# Antibody replacements against a DUF1488 family protein

The target was a DUF1488 family protein from Hyphomicrobiales.

Target sequence: MATNPPSDETAAPRFVDCWVSREWRFTLGLDRRTGGRFLSTPVSGAMSAAEFEAYFAISAEEYDRFRADPAAAGPLLELCRLGRADDRRIPENVT

Starting antibody Fv, with heavy (HC) and light (LC) chains each numbered sequentially: VH: QVQLKQSGPGLVQPGGSLSITCTVSGFSLTNYPVHWVRQSPGKGLEWLGVIYVEGETDYNTPFTSRLSINKDNSKSQVFFKMNSLQSNDTAIYYCARLLQYPVRGNAYWGQGTLVTVSA VL: DIQMTQSPVILSVSPGERVSFSCRASQSISSKLHWYQQRTNGSPRLLIKYASTLMSGIPSRFSGSGSGTDFTLSINSVESEDIADYYCQQFYSEPRTFGAGTKLELK

This is the structural model for those sequences.
């Protein structure tokens, strides 16, 4: 409660999971704020062993393609994990 | 308040089918996936599958041939169906809203449905 | 599938003692682990999310630590209401898997 709005159970989430790839470790979903689609995947934080989930905008065509063939997300996942997909990066702060 | 309420207990003959309705309140099925987990003396807590917000499903491998999860968003209901039950399927079956990343909010479980498979 | 190994099977302690529950994953799961409490005839109750984050409404005597493969749940002063089974669950990959549980009982 102190430093962020409550992550309460009654507020609708901004990011909504639609499908998860077990093998390739990414999630496809809907961004309720923009109406767009996202891909999310764990990325490494600086100076931390812990991973955190980062969210990246994708087109509807990319969503359909990655859902149909998860391996096709491989090149994008590499860019996300290397920090080279900032043009797609969506802030995950839910307010 | 977030709640998941499950239909009552079942007695199933070997080879029979199990149907459980999970009615949710305090959240929308268009915003959260719903998971199914069972608990048995032999295997403990065992994840069975999930239905995502737009209706995609994912089932744990041993159950893919006999498990079906569906939902009706307007009725706030999730439907669990499992076929070809045998005695080792005797368990308490739960529907649950589990946490995934980002880990916000809480996890909520139904009260459980005891299912007994006996000849 | 990722196997979660909990030890010991049973912890018998006196009220007021510190107790620790161990959970080990068969591969690194980063910090993607939850701890649940289950009282007799109850549904699982989330105690700690993401290895170390205490859930709202859970007493501050509970804490969690660890990352990678080794995780610990601790109660720094056990109370009678803490009698329950405790389970770890990984959410690193599906299928989500649970440990077999540790039973906490009072002497």

All structures and effects on binding described here were computed, and none has been tested by experiment.

## 1. HC Thr30→Leu

The first candidate, HC Thr30→Leu in CDR-H1, scored above the starting design and became the running best. Both residues hydrogen-bonded to target Arg32 through the backbone, so that bond did not need the threonine hydroxyl. Elsewhere, HC Asn106 lost its backbone hydrogen bond to target Glu9. These contacts did not explain the gain.

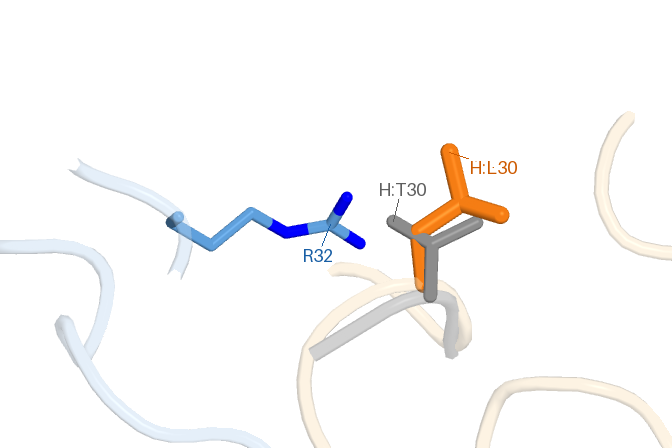
HC Thr30→Leu beside target Arg32, with the old side chain in gray, the new one in orange and target residues in blue. Here and below, any dashes link polar atoms that lie close in one sampled model; a bond that most other predictions lack is treated as absent in the text.

## 2. HC Gly105→Pro

With HC Gly105→Pro in CDR-H3, the design fell far below the running best. The glycine had only grazed target Asp8 and Glu9, and the candidate could not be placed reliably on the target. Proline restricts the backbone and adds bulk, either of which may have disturbed the loop.

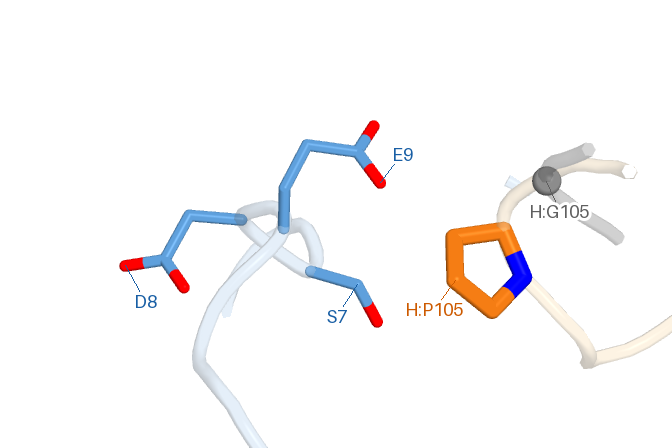
HC Gly105→Pro with target Ser7, Asp8 and Glu9.

## 3. HC Tyr32→Ala

HC Tyr32→Ala, in CDR-H1, scored far below the running best. The tyrosine had rested against Pro13 in a target loop, whereas the alanine candidate had no dependable binding pose. Aromatic rings pair well with proline, and a methyl group was probably too small to supply that surface.

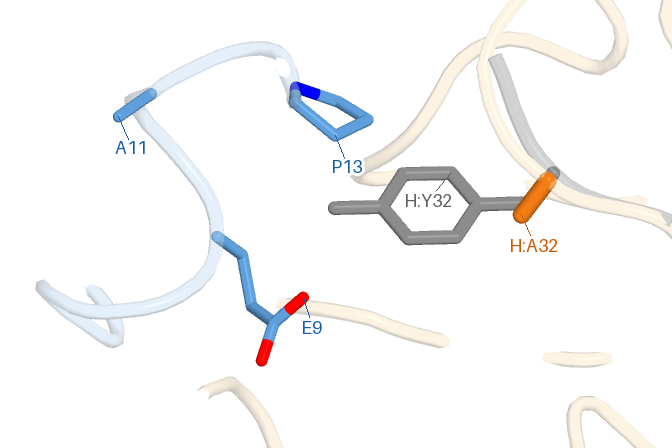
HC Tyr32→Ala, laid onto the earlier design's pose, with target Glu9, Ala11 and Pro13.

## 4. HC Tyr108→Val

The candidate carrying HC Tyr108→Val in CDR-H3 landed well below the running best. Tyrosine had both lain against target Glu9 and hydrogen-bonded to it. Short, branched valine offered neither a ring nor a hydroxyl, and the modeled complex became uncertain. This replacement alone could not show which feature mattered.

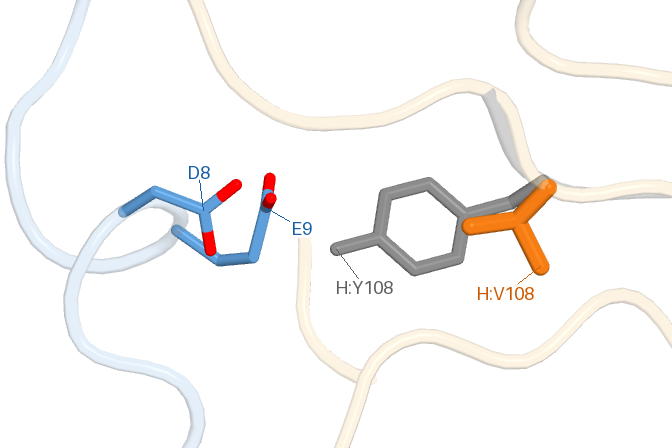
HC Tyr108→Val, laid onto the earlier design's pose, with target Asp8 and Glu9.

## 5. HC Gly105→Leu

HC Gly105→Leu scored far below the running best. Glycine's light contact with target Asp8 and Glu9 again gave way to an unresolved pose. Since leucine fared as poorly as proline, the CDR-H3 loop may have needed glycine's small size or its freedom to adopt unusual backbone angles.

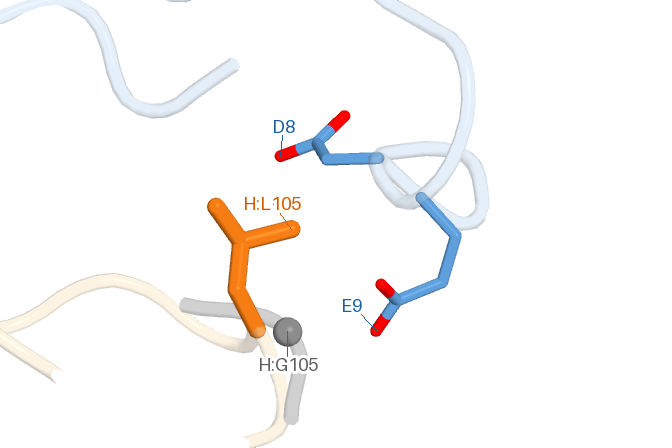
HC Gly105→Leu with target Asp8 and Glu9.

## 6. HC Gly26→Gln

The replacement HC Gly26→Gln, in CDR-H1, put the design far below the running best. Glycine had sat at the fringe of the interface, just brushing target Glu9, yet no trustworthy pose emerged with glutamine. So slight an original contact did not account for the drop.

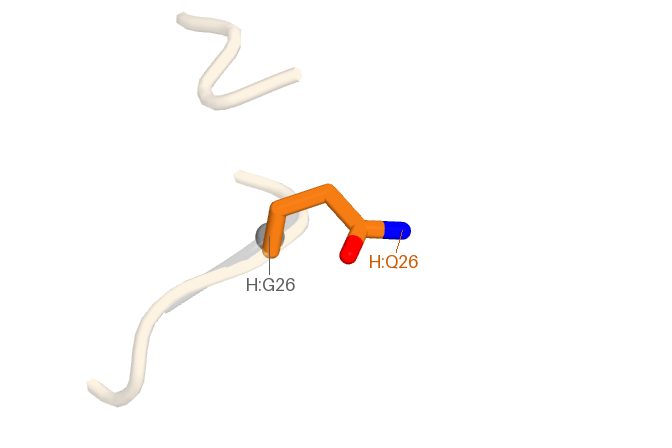
HC Gly26→Gln, with no target residue near enough to be drawn.

## 7. HC Gly26→Arg

HC Gly26→Arg scored about level with the running best and was not kept. Arginine skimmed target Glu9, as glycine had, and also Thr10, without forming a salt bridge. Its positive charge may have suited this acidic stretch better than neutral glutamine did. Because such a large residue was tolerated, simple crowding was an unlikely explanation for the glutamine result.

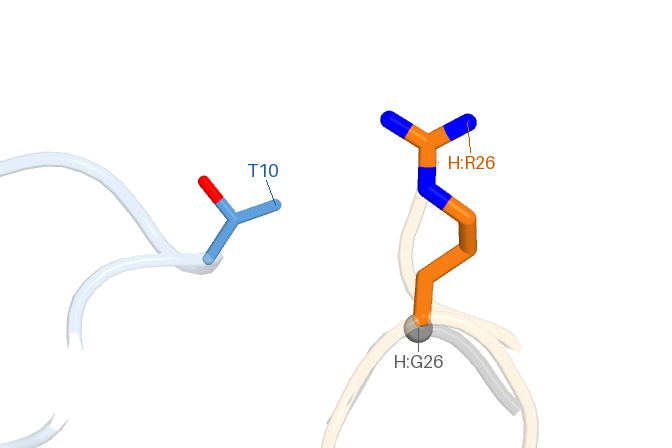
HC Gly26→Arg beside target Thr10.

## 8. HC Arg104→Tyr

After HC Arg104→Tyr in CDR-H3, the candidate scored far below the running best. Arginine had made only marginal contact with target Glu92, and the tyrosine version found no convincing pose. Lost long-range attraction to an acidic target or an altered loop shape could have been responsible, but the contacts left the cause open.

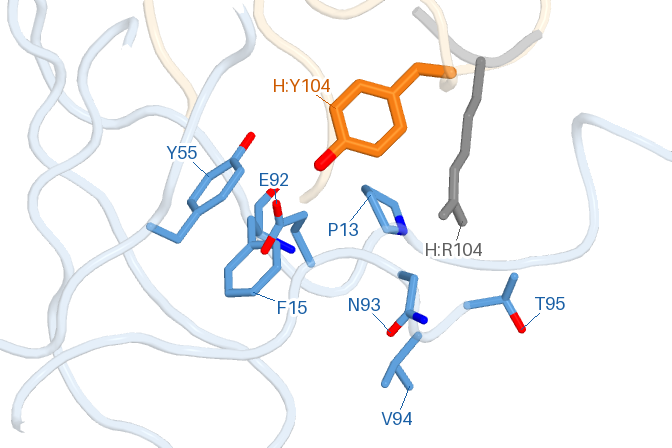
HC Arg104→Tyr, laid onto the earlier design's pose, with target residues including Pro13, Phe15, Tyr55 and Glu92.

## 9. HC Tyr32→Phe + HC Glu54→Phe + HC Tyr59→Glu

Together, HC Tyr32→Phe + HC Glu54→Phe + HC Tyr59→Glu scored far below the running best. In CDR-H1, HC Tyr32 had leaned on target Pro13. In CDR-H2, HC Glu54 had contacted target Cys18 and formed a salt bridge with Arg37, while the HC Tyr59 backbone had hydrogen-bonded to target Arg22. The new pose was too uncertain to interpret. Phenylalanine could not have preserved the salt bridge, but no single replacement could be blamed.

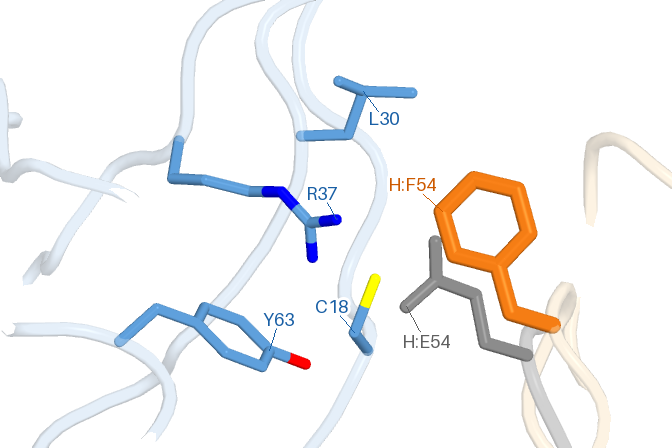
HC Glu54→Phe with target Cys18, Leu30, Arg37 and Tyr63.

## 10. HC Tyr101→Lys

HC Tyr101→Lys, in CDR-H3, scored above the running best and took its place. Tyrosine had lain against target Phe52 and Glu53. Lysine kept the Glu53 contact, formed a salt bridge with target Asp17 and hydrogen-bonded to Thr27, while its backbone bonded to target Tyr55. LC Tyr92 also gained a backbone hydrogen bond to target Arg25. A flexible, positive side chain appeared to suit these acidic and polar strand residues better than an aromatic ring.

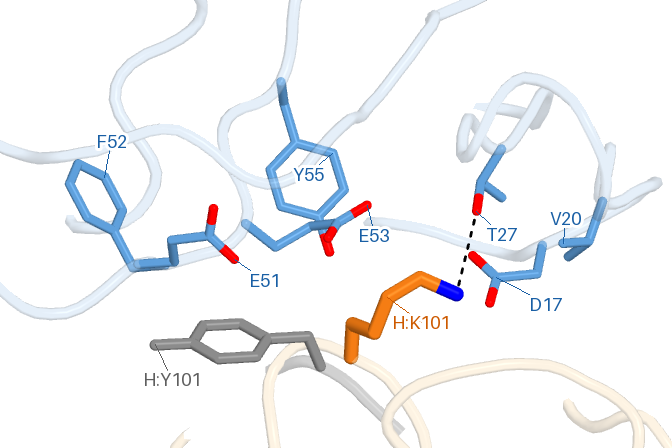
HC Tyr101→Lys with target residues including Asp17, Thr27, Phe52, Glu53 and Tyr55.

## 11. HC Phe27→Trp + HC Tyr52→Ser + HC Lys101→Ile

The combination HC Phe27→Trp + HC Tyr52→Ser + HC Lys101→Ile came in far below the running best. HC Phe27 in CDR-H1 had made no lasting target contact, but HC Tyr52 in CDR-H2 had covered the target strand from Asp17 to Val20. Serine removed that broad surface, and isoleucine removed the charge that had paired with target Asp17. Either loss, or the bulkier tryptophan, might explain why no reliable pose remained.

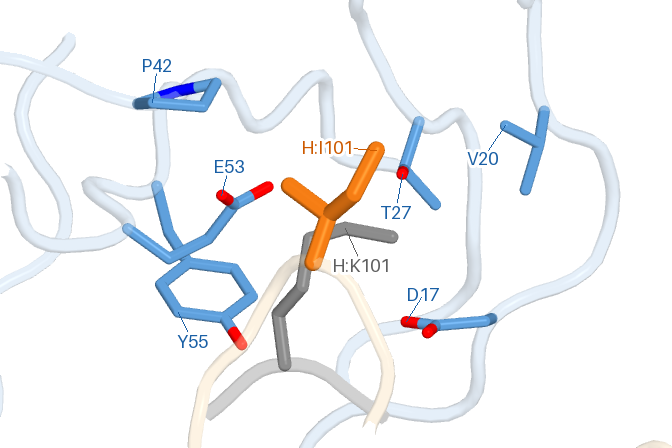
HC Lys101→Ile with target residues including Asp17, Thr27, Glu53 and Tyr55.

## 12. HC Gln100→Gly

HC Gln100→Gly, in CDR-H3, scored roughly even with the running best, which stayed in place. Glutamine had scarcely reached target Asp17, and glycine made no persistent contact. HC Lys101 lost its hydrogen bond to target Thr27, while LC Tyr50 gained one to the backbone of target Glu51. The glutamine side chain seemed to contribute little.

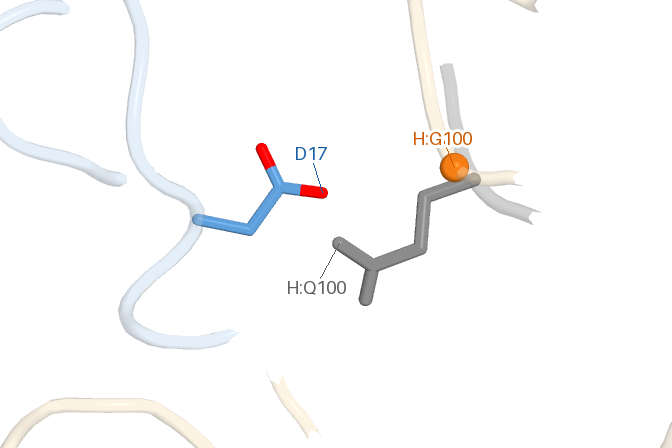
HC Gln100→Gly beside target Asp17.

## 13. HC Glu56→Val

A score far below the running best followed HC Glu56→Val in CDR-H2. Glutamate had rested on target Trp19 and formed a salt bridge with Arg67 on a target helix. Valine only brushed these residues and Cys18. Other contacts shifted, and gains such as a salt bridge between LC Lys32 and target Glu53 did not compensate. The position probably needed glutamate's reach and negative charge.

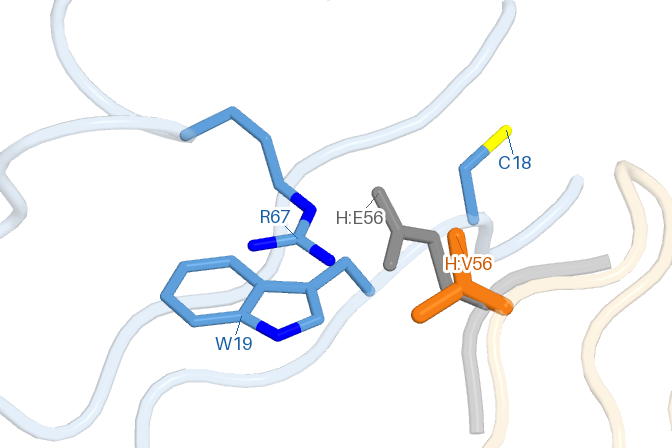
HC Glu56→Val with target Cys18, Trp19 and Arg67.

## 14. HC Tyr52→Phe + HC Tyr108→Phe + LC Pro95→Lys

The candidate with HC Tyr52→Phe + HC Tyr108→Phe + LC Pro95→Lys scored above the running best, and all three replacements were carried forward. HC Phe52 covered the same target strand, Asp17 to Val20, without a hydroxyl. HC Tyr108 had by then been contacting and hydrogen-bonding to target Asp8, whereas phenylalanine lay against Glu9. Given the valine result, the ring seemed more important there than the hydroxyl.

In CDR-L3, LC Lys95 made fuller contact with target Arg22 than proline had, although this brought like charges close. Elsewhere, HC Asn31 gained contact with target Ala12, LC Glu94 reached target Val20, and LC Tyr92 added a hydrogen bond to target Arg25. The improvement could not be assigned to any one replacement.

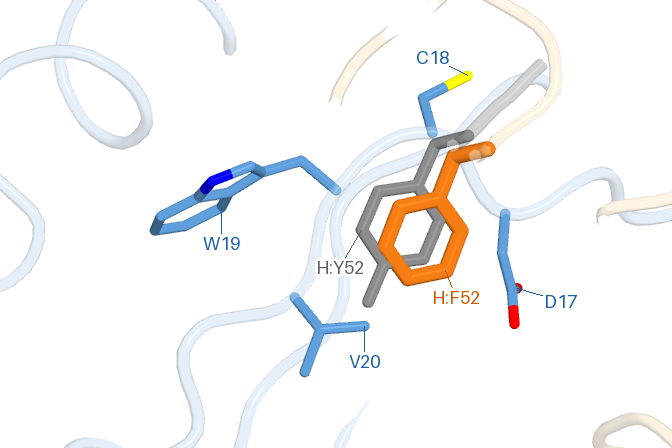
HC Tyr52→Phe with target Asp17, Cys18, Trp19 and Val20.

## 15. HC Asn31→Ser + HC Lys101→His + LC Tyr50→Gln

HC Asn31→Ser + HC Lys101→His + LC Tyr50→Gln scored far below the running best, and the antibody adopted a different pose. HC Asn31 had contacted target Ala12, Pro13 and Arg32, whereas serine grazed Thr34 and Gly35. HC Lys101 had engaged target Thr27, Glu53 and Tyr55, but histidine met Ala57 and Ile90. In CDR-L2, LC Tyr50 had hydrogen-bonded to the target Glu51 backbone, while glutamine lay against Asp87. Changing several polar contacts at once may have unsettled the original orientation, though the individual effects were inseparable.

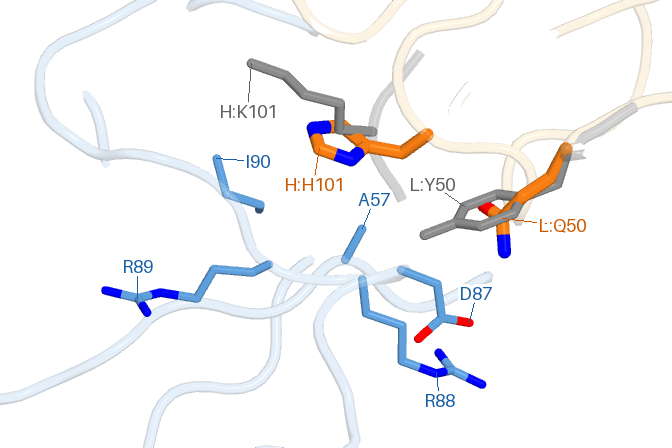
HC Lys101→His + LC Tyr50→Gln, with the old binder laid onto the new pose, beside target Ala57, Asp87, Arg88, Arg89 and Ile90.

## 16. HC Leu30→Phe

With HC Leu30→Phe, the score was essentially unchanged from the running best, so leucine stayed. The backbone hydrogen bond to target Arg32 persisted, and the ring added no contact of its own. LC Lys32 gained a salt bridge with target Glu51, while LC Tyr92 lost a hydrogen bond to target Arg25. Either hydrophobic residue appeared acceptable at this CDR-H1 position.

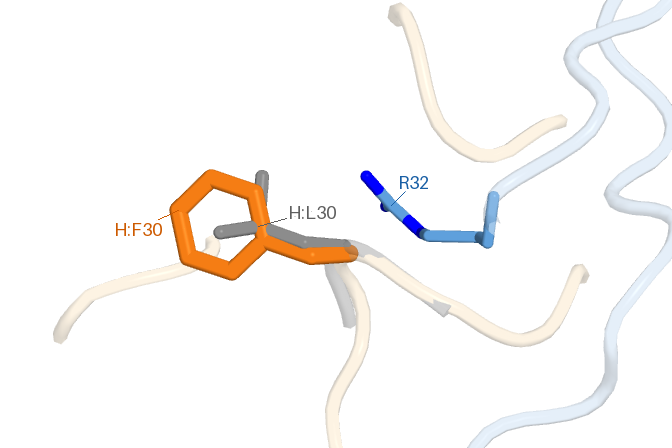
HC Leu30→Phe beside target Arg32.

## 17. HC Asp58→Tyr

HC Asp58→Tyr, in CDR-H2, dropped the design far below the running best. Aspartate's salt bridge with target Arg22 was exchanged for tyrosine contact with target Val20. LC Lys95 also lost its packing against Arg22, and a new hydrogen bond from LC Tyr92 to target Glu51 did not make up the difference. The acid probably mattered for balancing Arg22, perhaps especially with a binder lysine nearby.

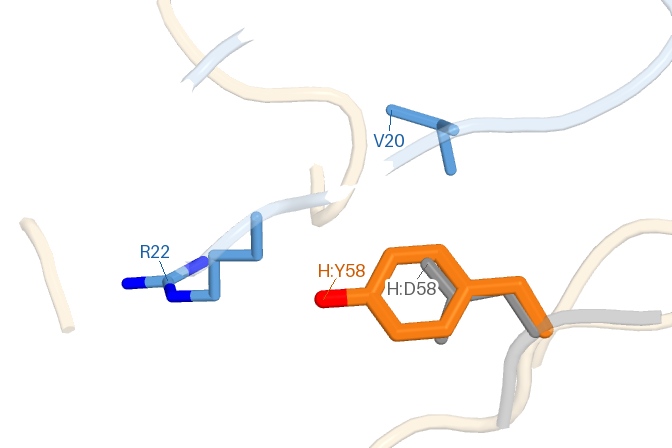
HC Asp58→Tyr with target Val20 and Arg22.

## 18. HC Asn31→Leu

HC Asn31→Leu, in CDR-H1, scored on a par with the running best and was not adopted. Asparagine had contacted target Ala12 and Pro13 and hydrogen-bonded to Arg32, whereas leucine simply lay against Pro13 and Arg32. Hydrogen bonds from HC Leu30 to target Arg32 and from HC Tyr32 to target Ala11 disappeared, as did HC Val2's contact with target Glu9. HC Arg97 gained a salt bridge with target Asp8, which, along with the nonpolar contact, may have offset those losses.

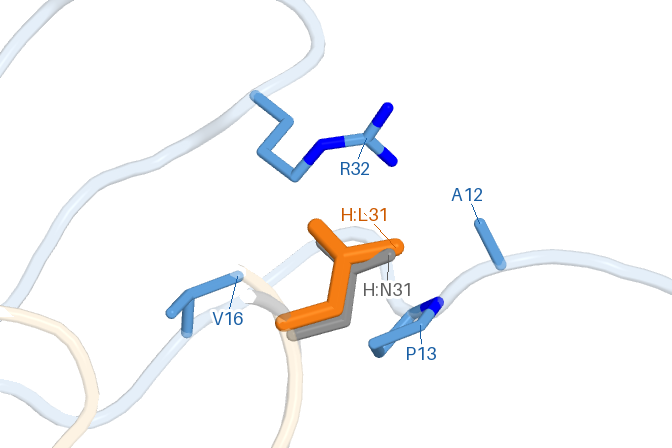
HC Asn31→Leu with target Ala12, Pro13, Val16 and Arg32.

## The final design

The best design overall was candidate 14, which carried HC Thr30→Leu + HC Tyr52→Phe + HC Tyr101→Lys + HC Tyr108→Phe + LC Pro95→Lys. It scored far above the starting antibody, and its interface was predicted with confidence.

Final sequence: VH: QVQLKQSGPGLVQPGGSLSITCTVSGFSLLNYPVHWVRQSPGKGLEWLGVIFVEGETDYNTPFTSRLSINKDNSKSQVFFKMNSLQSNDTAIYYCARLLQKPVRGNAFWGQGTLVTVSA VL: DIQMTQSPVILSVSPGERVSFSCRASQSISSKLHWYQQRTNGSPRLLIKYASTLMSGIPSRFSGSGSGTDFTLSINSVESEDIADYYCQQFYSEKRTFGAGTKLELK

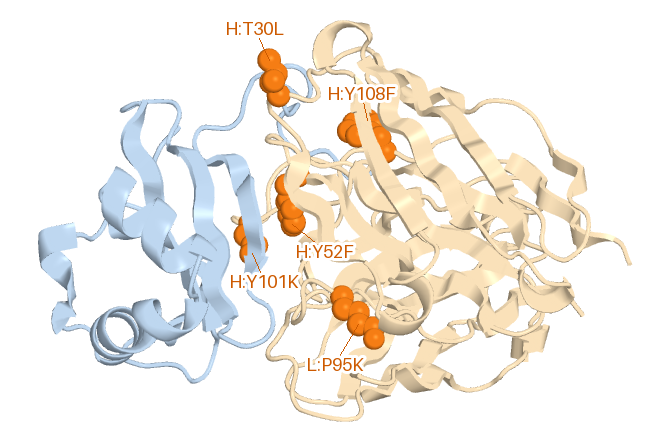
The final complex, with the target in pale blue, the antibody in pale orange and side chains that differ from the start as orange spheres.

## What the predictions favored against this target

The predictions favored acidic CDR-H2 residues facing the target's arginines: HC Glu56 for Arg67 and HC Asp58 for Arg22. HC Glu54 paired similarly with target Arg37, though it was never replaced alone. The acidic patch around target Asp17 and Glu53 preferred lysine to tyrosine at HC 101, although the Asp17 salt bridge was absent from the final model.

Aromatic side chains carried much of the modeled packing, with HC 32 on target Pro13, HC 52 along target Asp17 to Val20, and HC 108 on target Glu9. Phenylalanine served at the latter two positions. LC Ser30 and LC Tyr50 held the target Glu51 backbone and LC Tyr92 engaged target Arg25, but none was tested individually. Leucine or phenylalanine suited HC 30, while HC 31 accepted leucine and HC 100 glycine without benefit.

The predictions argued against trading the CDR-H2 acids for hydrophobic residues, shrinking the rings at HC 32 and HC 108, or placing glutamine at HC 26. They also favored keeping HC Arg104 and HC Gly105, where replacements were costly even though the original residues hardly met the target.